# Designing a nanobody against a Lichenibacterium DUF5666 protein

The target is a DUF5666 domain-containing protein from Lichenibacterium, and the sequence here may be just one domain of it. The site is mostly β-strand and loop. Structures and effects on binding are informed guesses from prediction, and none has been measured.

Target sequence: MSDTVTLSGTVADVFAHRFTLKGEGGTVLADLGPKGAERIRLAPGDVVTVTGDAKPSEIKVRTVLRAGETVEVPQGPKPHGKPHGRPGDRSEAA

Starting nanobody: QVQLQESGGGLVQAGGSLRLSCVASGRISSDYAWVWFRQAPGKERKFVAAIYLERTPYAESVKGRFTISRDNAKNTVHLQMNSLKPEDTAVYYCHSFSYDDEEEYWGKGTQVTVSS

Co-folded model of the target and the binder:
């Protein structure tokens, strides 16, 4: 059922509303989404704990804890079960 | 529809090199990100490297050995893999996406096998 994960580590790189997180289990790619990246301005060296949904290749971040403050990532325009008609494509039928 | 096609995988001995390529079947804007992932048998898919504008993040386990590069004129991204180790054995996947996530594409993967 749930693919929810909680990971802690240090932000290594930030690019395209995503960041890489160095932790005990290696380097993980995490995605804040465009709105999340505007709200949560992470920088290399930040120590964080993230919670989110584990996808095959990255974590879709729901919350970020930094310096004792927890910030929730805003949900995008497609809440549940409604990506595009194909995985990783636009929302039209596929 | 844009499709990504990886190539350059194969069997190589430890210490050897391989160069992976990922070619898009159509035009991809220069402001898209490209990411290489890899997945070993029975393991989760893991981040390897990315290129976005002037940034080239790498996983710690490959830093110094792998180099990602981009040829926008050919809609191609390369992954030069040097000093290969058996733990680099995996299927390598190419992924590309627009900043707003409205467009994203995955390749089918290419097998890299590094023998002792």

Residues are numbered sequentially along each chain, without an antibody numbering scheme. The binder's CDR2 covers target D13, F15 and A16, while CDR3 reaches target A16, H17, R18 and P34. The framework lies against target T20, K22, T27, L29 and S57. Mutations are always in the binder, and each variant is built on and compared with the best design so far.

## CDR3 and the patch around target F15

The first variant combines F97L and E103M. Binder F97 rests against target A16 and R18, while E103 has no lasting contact. The pair is likely a setback for binding. L97 keeps only R18, M103 finds no partner and the binder shifts, bringing its E104 near the like-charged target E58. That repulsion may contribute.

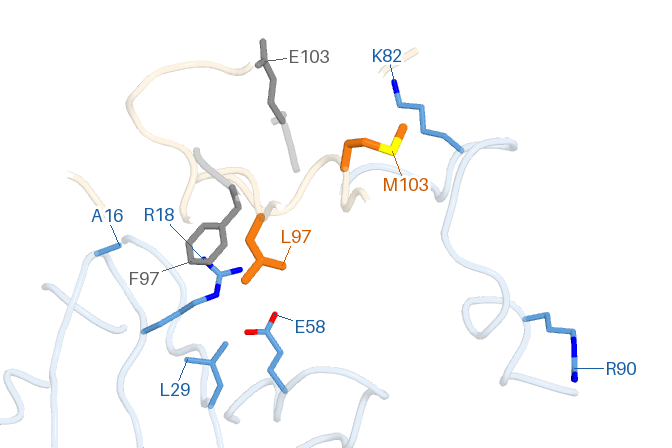
F97L and E103M with target A16, R18, L29 and E58, showing old side chains in gray, new ones in orange and target residues in blue. Here and below, any dashes link polar atoms that lie close in one sampled model; the text goes by what most predictions agree on, which may be fewer bonds.

A50V and Y99H come next. Binder A50 touches target F15, and Y99 lies against target A16, H17 and P34, with a backbone hydrogen bond to H17. The binding outlook is likely negative. In a shifted pose, V50 still meets F15, but H99 keeps only the hydrogen bond. The smaller, more polar ring may cover this patch less well.

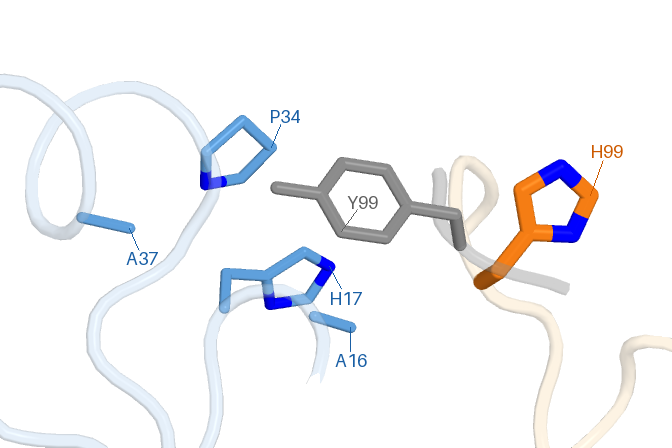
Y99H with target A16, H17 and P34.

R55F and Y105G alter an arginine that grazes target V14 and F15 and a tyrosine with no stable contact. This variant is predicted to bind more loosely than the best design so far. The binder moves, and neither new residue engages the target. Glycine may make CDR3 more flexible, but the contacts explain little.

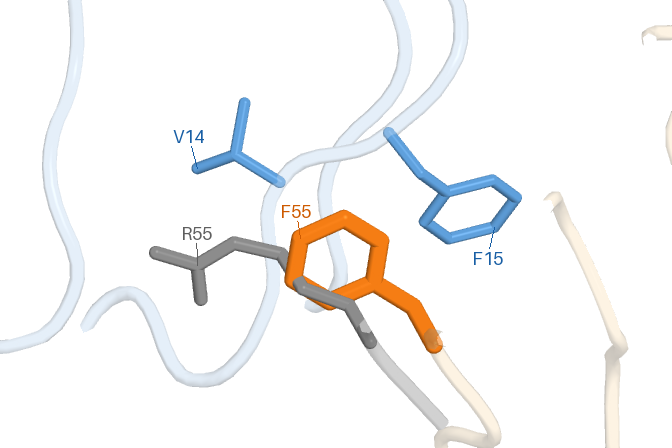
R55F with target V14 and F15.

E102D and E103D shorten two CDR3 glutamates that have no regular partner on the target. The change is likely a wash. Both aspartates merely brush target P87, and conserving charge away from the main site probably disturbs little.

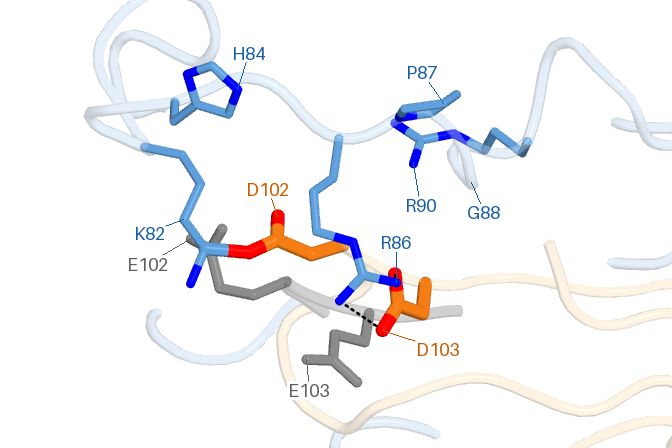
E102D and E103D with target R86, P87 and R90.

R55T and F97I replace the arginine at the edge of target V14 and F15 and the phenylalanine against target A16 and R18. The outlook for binding is likely positive. T55 settles against F15, I97 retains R18, and binder D101 gains a salt bridge to target K60. Compact, branched side chains may let both loops sit closer, though neither mutation can be credited alone. This becomes the best design so far.

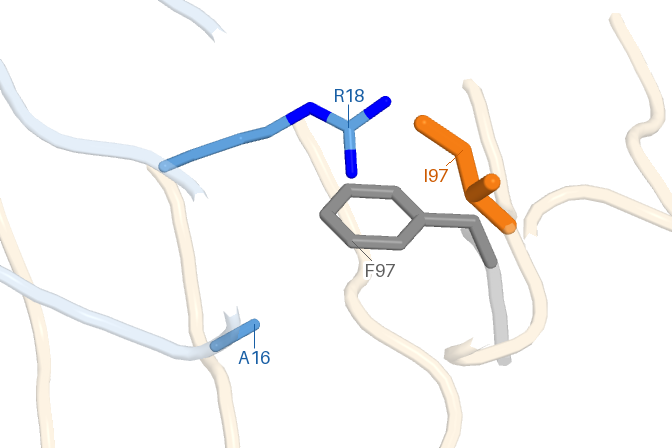
F97I with target A16 and R18.

P57A and Y58F change a proline lying against target D13 and F15 and a tyrosine that just reaches D13. The resulting design is expected to bind more tightly. A57 and F58 make the same contacts as before, so the gain has no obvious source, although removing proline may relax the backbone. Both mutations are carried forward, alongside T55 and I97.

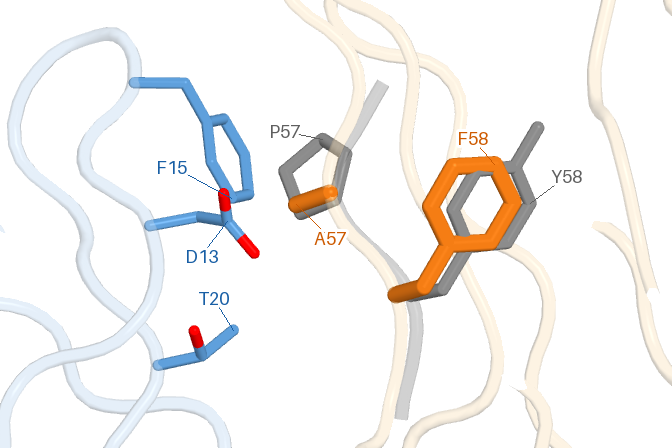
P57A and Y58F with target D13, F15 and T20.

## The loops on either side of target R18

Y52E and E104S replace a tyrosine covering target F15 and A16 and a glutamate with no steady partner. Together they are likely a major setback. E52 keeps A16 and forms a salt bridge with target R18, but leaves F15. The binder shifts, and its framework loses contacts with target T27 and L29. The new charge pair apparently cannot replace an aromatic contact.

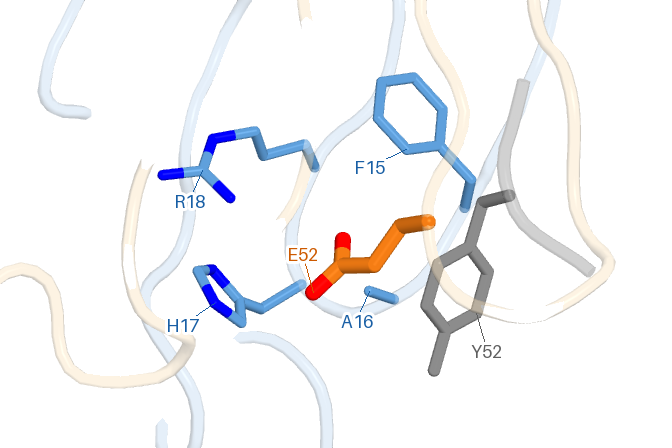
Y52E with target F15, A16 and R18.

Y52N changes the same tyrosine, this time with D101E. In the best design so far, binder D101 hydrogen-bonds to target H17 and forms salt bridges with target R18 and K60, close to the like-charged target D31. The predicted effect on binding is strongly negative. N52 still reaches F15 and A16, but E101 keeps only K60 as a partner and sits near acidic target D31 and E58. The binder repositions, gaining links to target D13 and S57 while loosening at T27 and L29. Glutamate may be too long for this polar cluster.

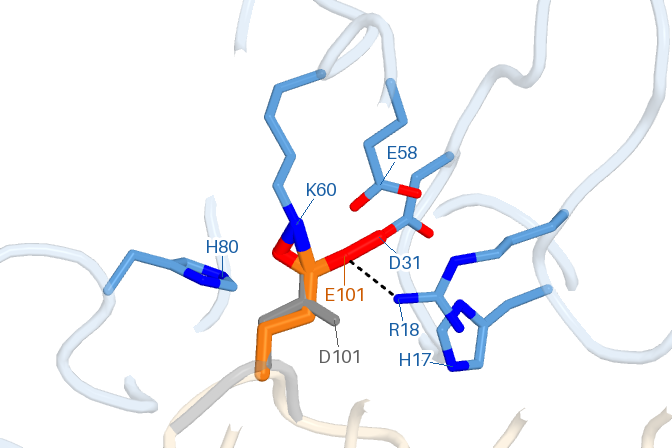
D101E with target H17, R18, D31, E58 and K60, with the old binder laid onto the new pose.

A57S and H95D alter the alanine against target D13 and F15 and a histidine with no lasting contact. This variant is modelled as a far looser binder. The new serine hydrogen-bonds to D13, while D95 has no partner. As the pose moves, binder T55, Y99 and D101 lose their contacts with target F15, P34 and H17, respectively. Those losses probably outweigh the added hydrogen bonding.

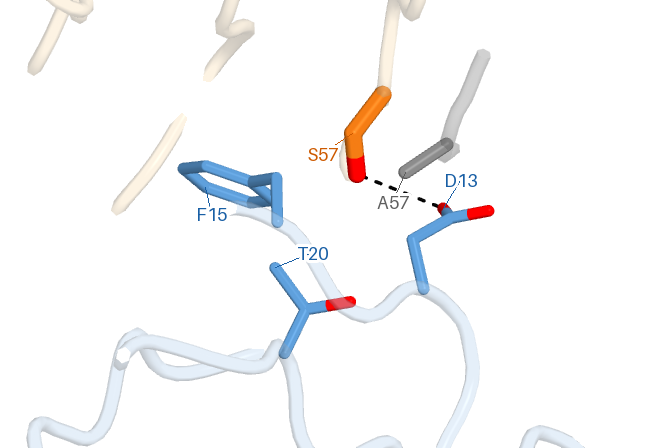
A57S with target D13, F15 and T20.

A57P and I97F restore two starting residues, replacing the alanine at target D13 and F15 and an isoleucine that now only skims target R18. The reversal is likely a setback. P57 keeps the alanine's contacts and F97 presses on R18, but the binder shifts, T55 leaves F15 and D101 loses its bond to target H17. The smaller pair may help mainly by letting neighbors reach the target.

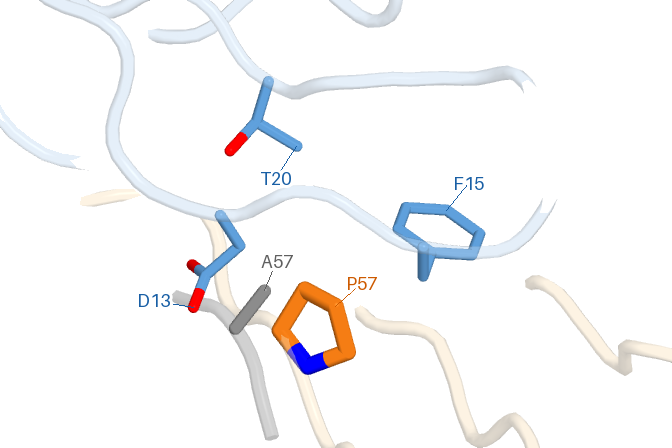
A57P with target D13, F15 and T20.

F58R and H95I replace a phenylalanine that grazes target D13 and the histidine that has no steady contact. Binding prospects are likely negative. R58 forms no salt bridge with D13, and I95 only brushes target S57. The pose changes and binder D101 again loses target H17, which may account for the decline.

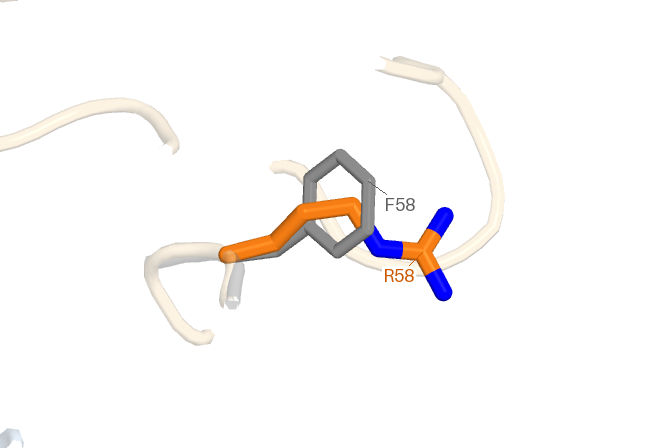
F58R, with the old binder laid onto the new pose and no target residue close enough to be drawn.

A57Y and D101W put large aromatics in place of the alanine at target D13 and F15 and the aspartate among target H17, R18 and K60. Predicted binding is far weaker. The binder cannot be placed reliably, so its new contacts are unknown. Crowding and loss of the negative charge are both plausible causes.

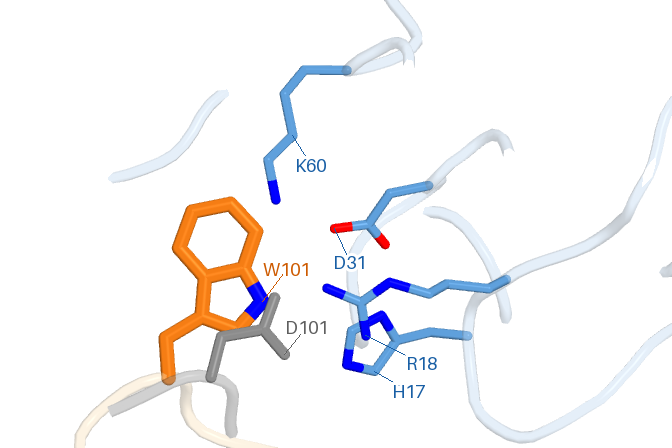
D101W with target H17, R18, D31 and K60, with the variant laid onto the earlier design's pose.

## The acidic stretch of CDR3 and the CDR2 face

D101Q and E104Y neutralize the aspartate that bridges target R18 and K60 and a glutamate with no stable contact. This is likely a large step back. Q101 leaves its cluster and only grazes target R86. Y104 lies against target K55, P56 and E58, hydrogen-bonding to the last, and binder E102 takes over K60. The displaced framework loses contacts at target T27 and L29, so the new interactions seem to come at the expense of the original fit.

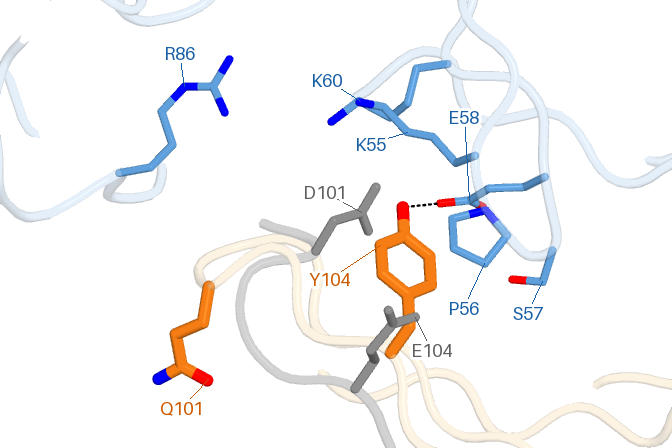
E104Y and D101Q with target K55, P56, E58, K60 and R86, with the old binder laid onto the new pose.

A50L and E104W enlarge the alanine against target F15 and the unpartnered glutamate. The binding outlook is likely very poor. No dependable pose emerges. Leucine may crowd F15, but the tryptophan could also be responsible.

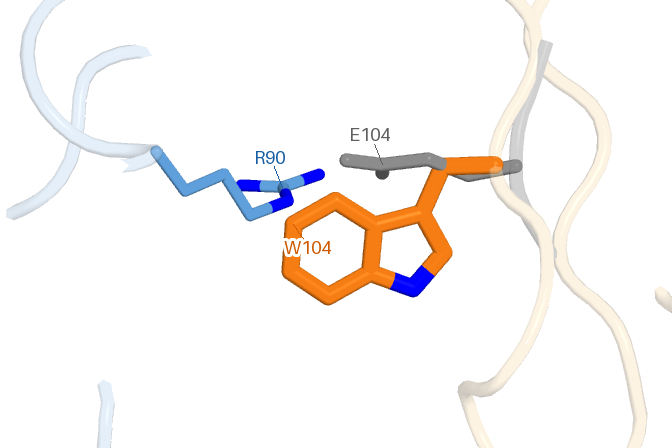
E104W with target R90, with the variant laid onto the earlier design's pose.

A57Q and D101E lengthen the side chains facing target D13 and F15 and the H17, R18 and K60 cluster. This design is expected to bind much more loosely. Its placement is too uncertain to show contacts, though the result fits the idea that both positions suit short residues.

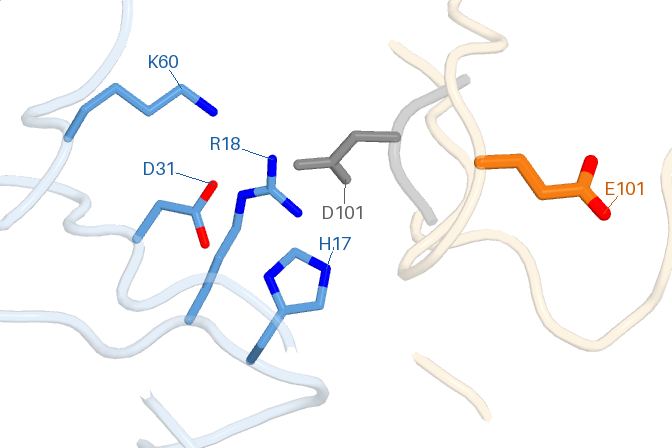
D101E with target H17, R18, D31 and K60, with the variant laid onto the earlier design's pose.

Y52L and E104G replace the tyrosine over target F15 and A16 and the glutamate that has no steady partner. They are likely a severe setback. L52 keeps only A16, and G104 makes no lasting contact. The binder slides into other framework contacts, while its Y99 loses target A16 and the backbone bond to H17. Hydrophobicity alone may not substitute for a flat ring at position 52.

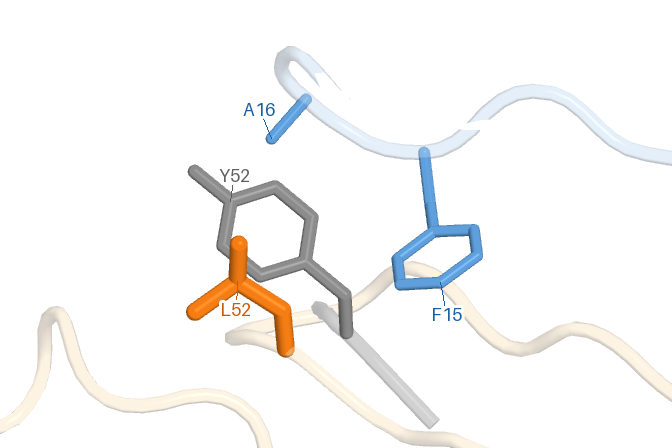
Y52L with target F15 and A16.

F58K and D101S change the phenylalanine bordering target D13 and the aspartate held by target H17, R18 and K60. The forecast for binding is strongly negative. K58 still only brushes D13. S101 hydrogen-bonds to target R18 and D31, but the salt bridges are gone, and binder A59 and E60 let go of target T27. A short polar side chain seems insufficient without the charge.

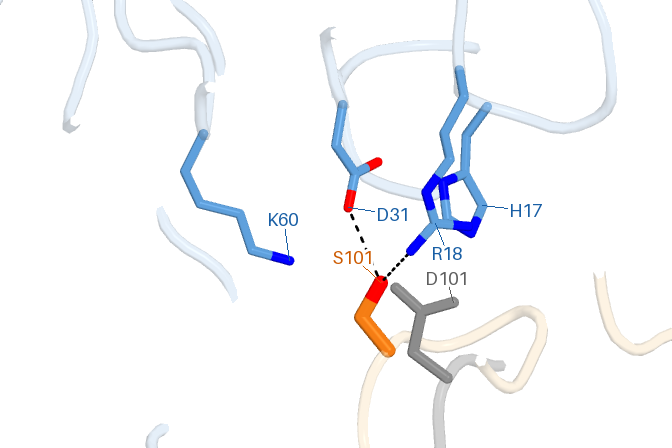
D101S with target H17, R18, D31 and K60.

T56E and A57V alter a threonine that grazes target D13 and the alanine against D13 and F15. The variant is predicted to be a looser binder. E56 has no steady contact, V57 keeps the alanine's partners, and binder T55 loses F15. Valine's bulk may displace the loop, or the glutamate may be repelled by D13.

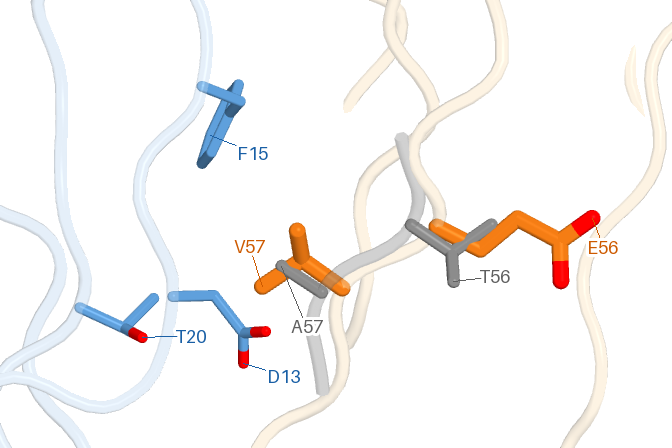
A57V and T56E with target D13, F15 and T20.

## What this target wants from a binder

The best design overall carries R55T, P57A, Y58F and F97I. It is predicted to bind far better than the starting nanobody, with a confidently modelled interface.

Final sequence: QVQLQESGGGLVQAGGSLRLSCVASGRISSDYAWVWFRQAPGKERKFVAAIYLETTAFAESVKGRFTISRDNAKNTVHLQMNSLKPEDTAVYYCHSISYDDEEEYWGKGTQVTVSS

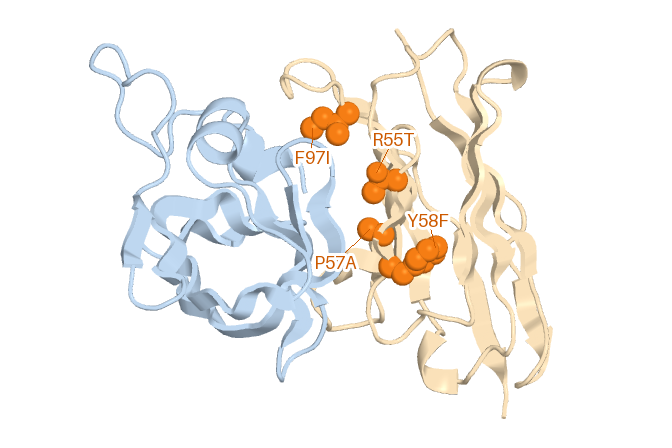
The final complex, with the target in pale blue, the binder in pale orange and side chains that differ from the start as orange spheres.

Because mutations come in pairs, preferences at single positions are inferences. Around target F15, the predictions favor the binder's aromatic Y52 together with small A50, T55 and A57. In CDR3, they favor Y99 against target A16, H17 and P34, and the short, negative D101 among target H17, R18 and K60. Every variant replacing Y52 or D101 is predicted to be far worse. F58 and I97 belong to the favored combination but make little direct contact.

The framework, never mutated here, supplies the rest. Binder F37, F47 and W106 offer aromatic surfaces to target T20, T27, L29 and S57. Binder A59 and E60 hold target T27, and E60 also pairs with target K22.

The predictions tolerate aspartate at binder positions 102 and 103. They argue against extra bulk at 50 or 57, a positive charge at 58, and new polar contacts that come with losing the hold on target F15, H17 or T27.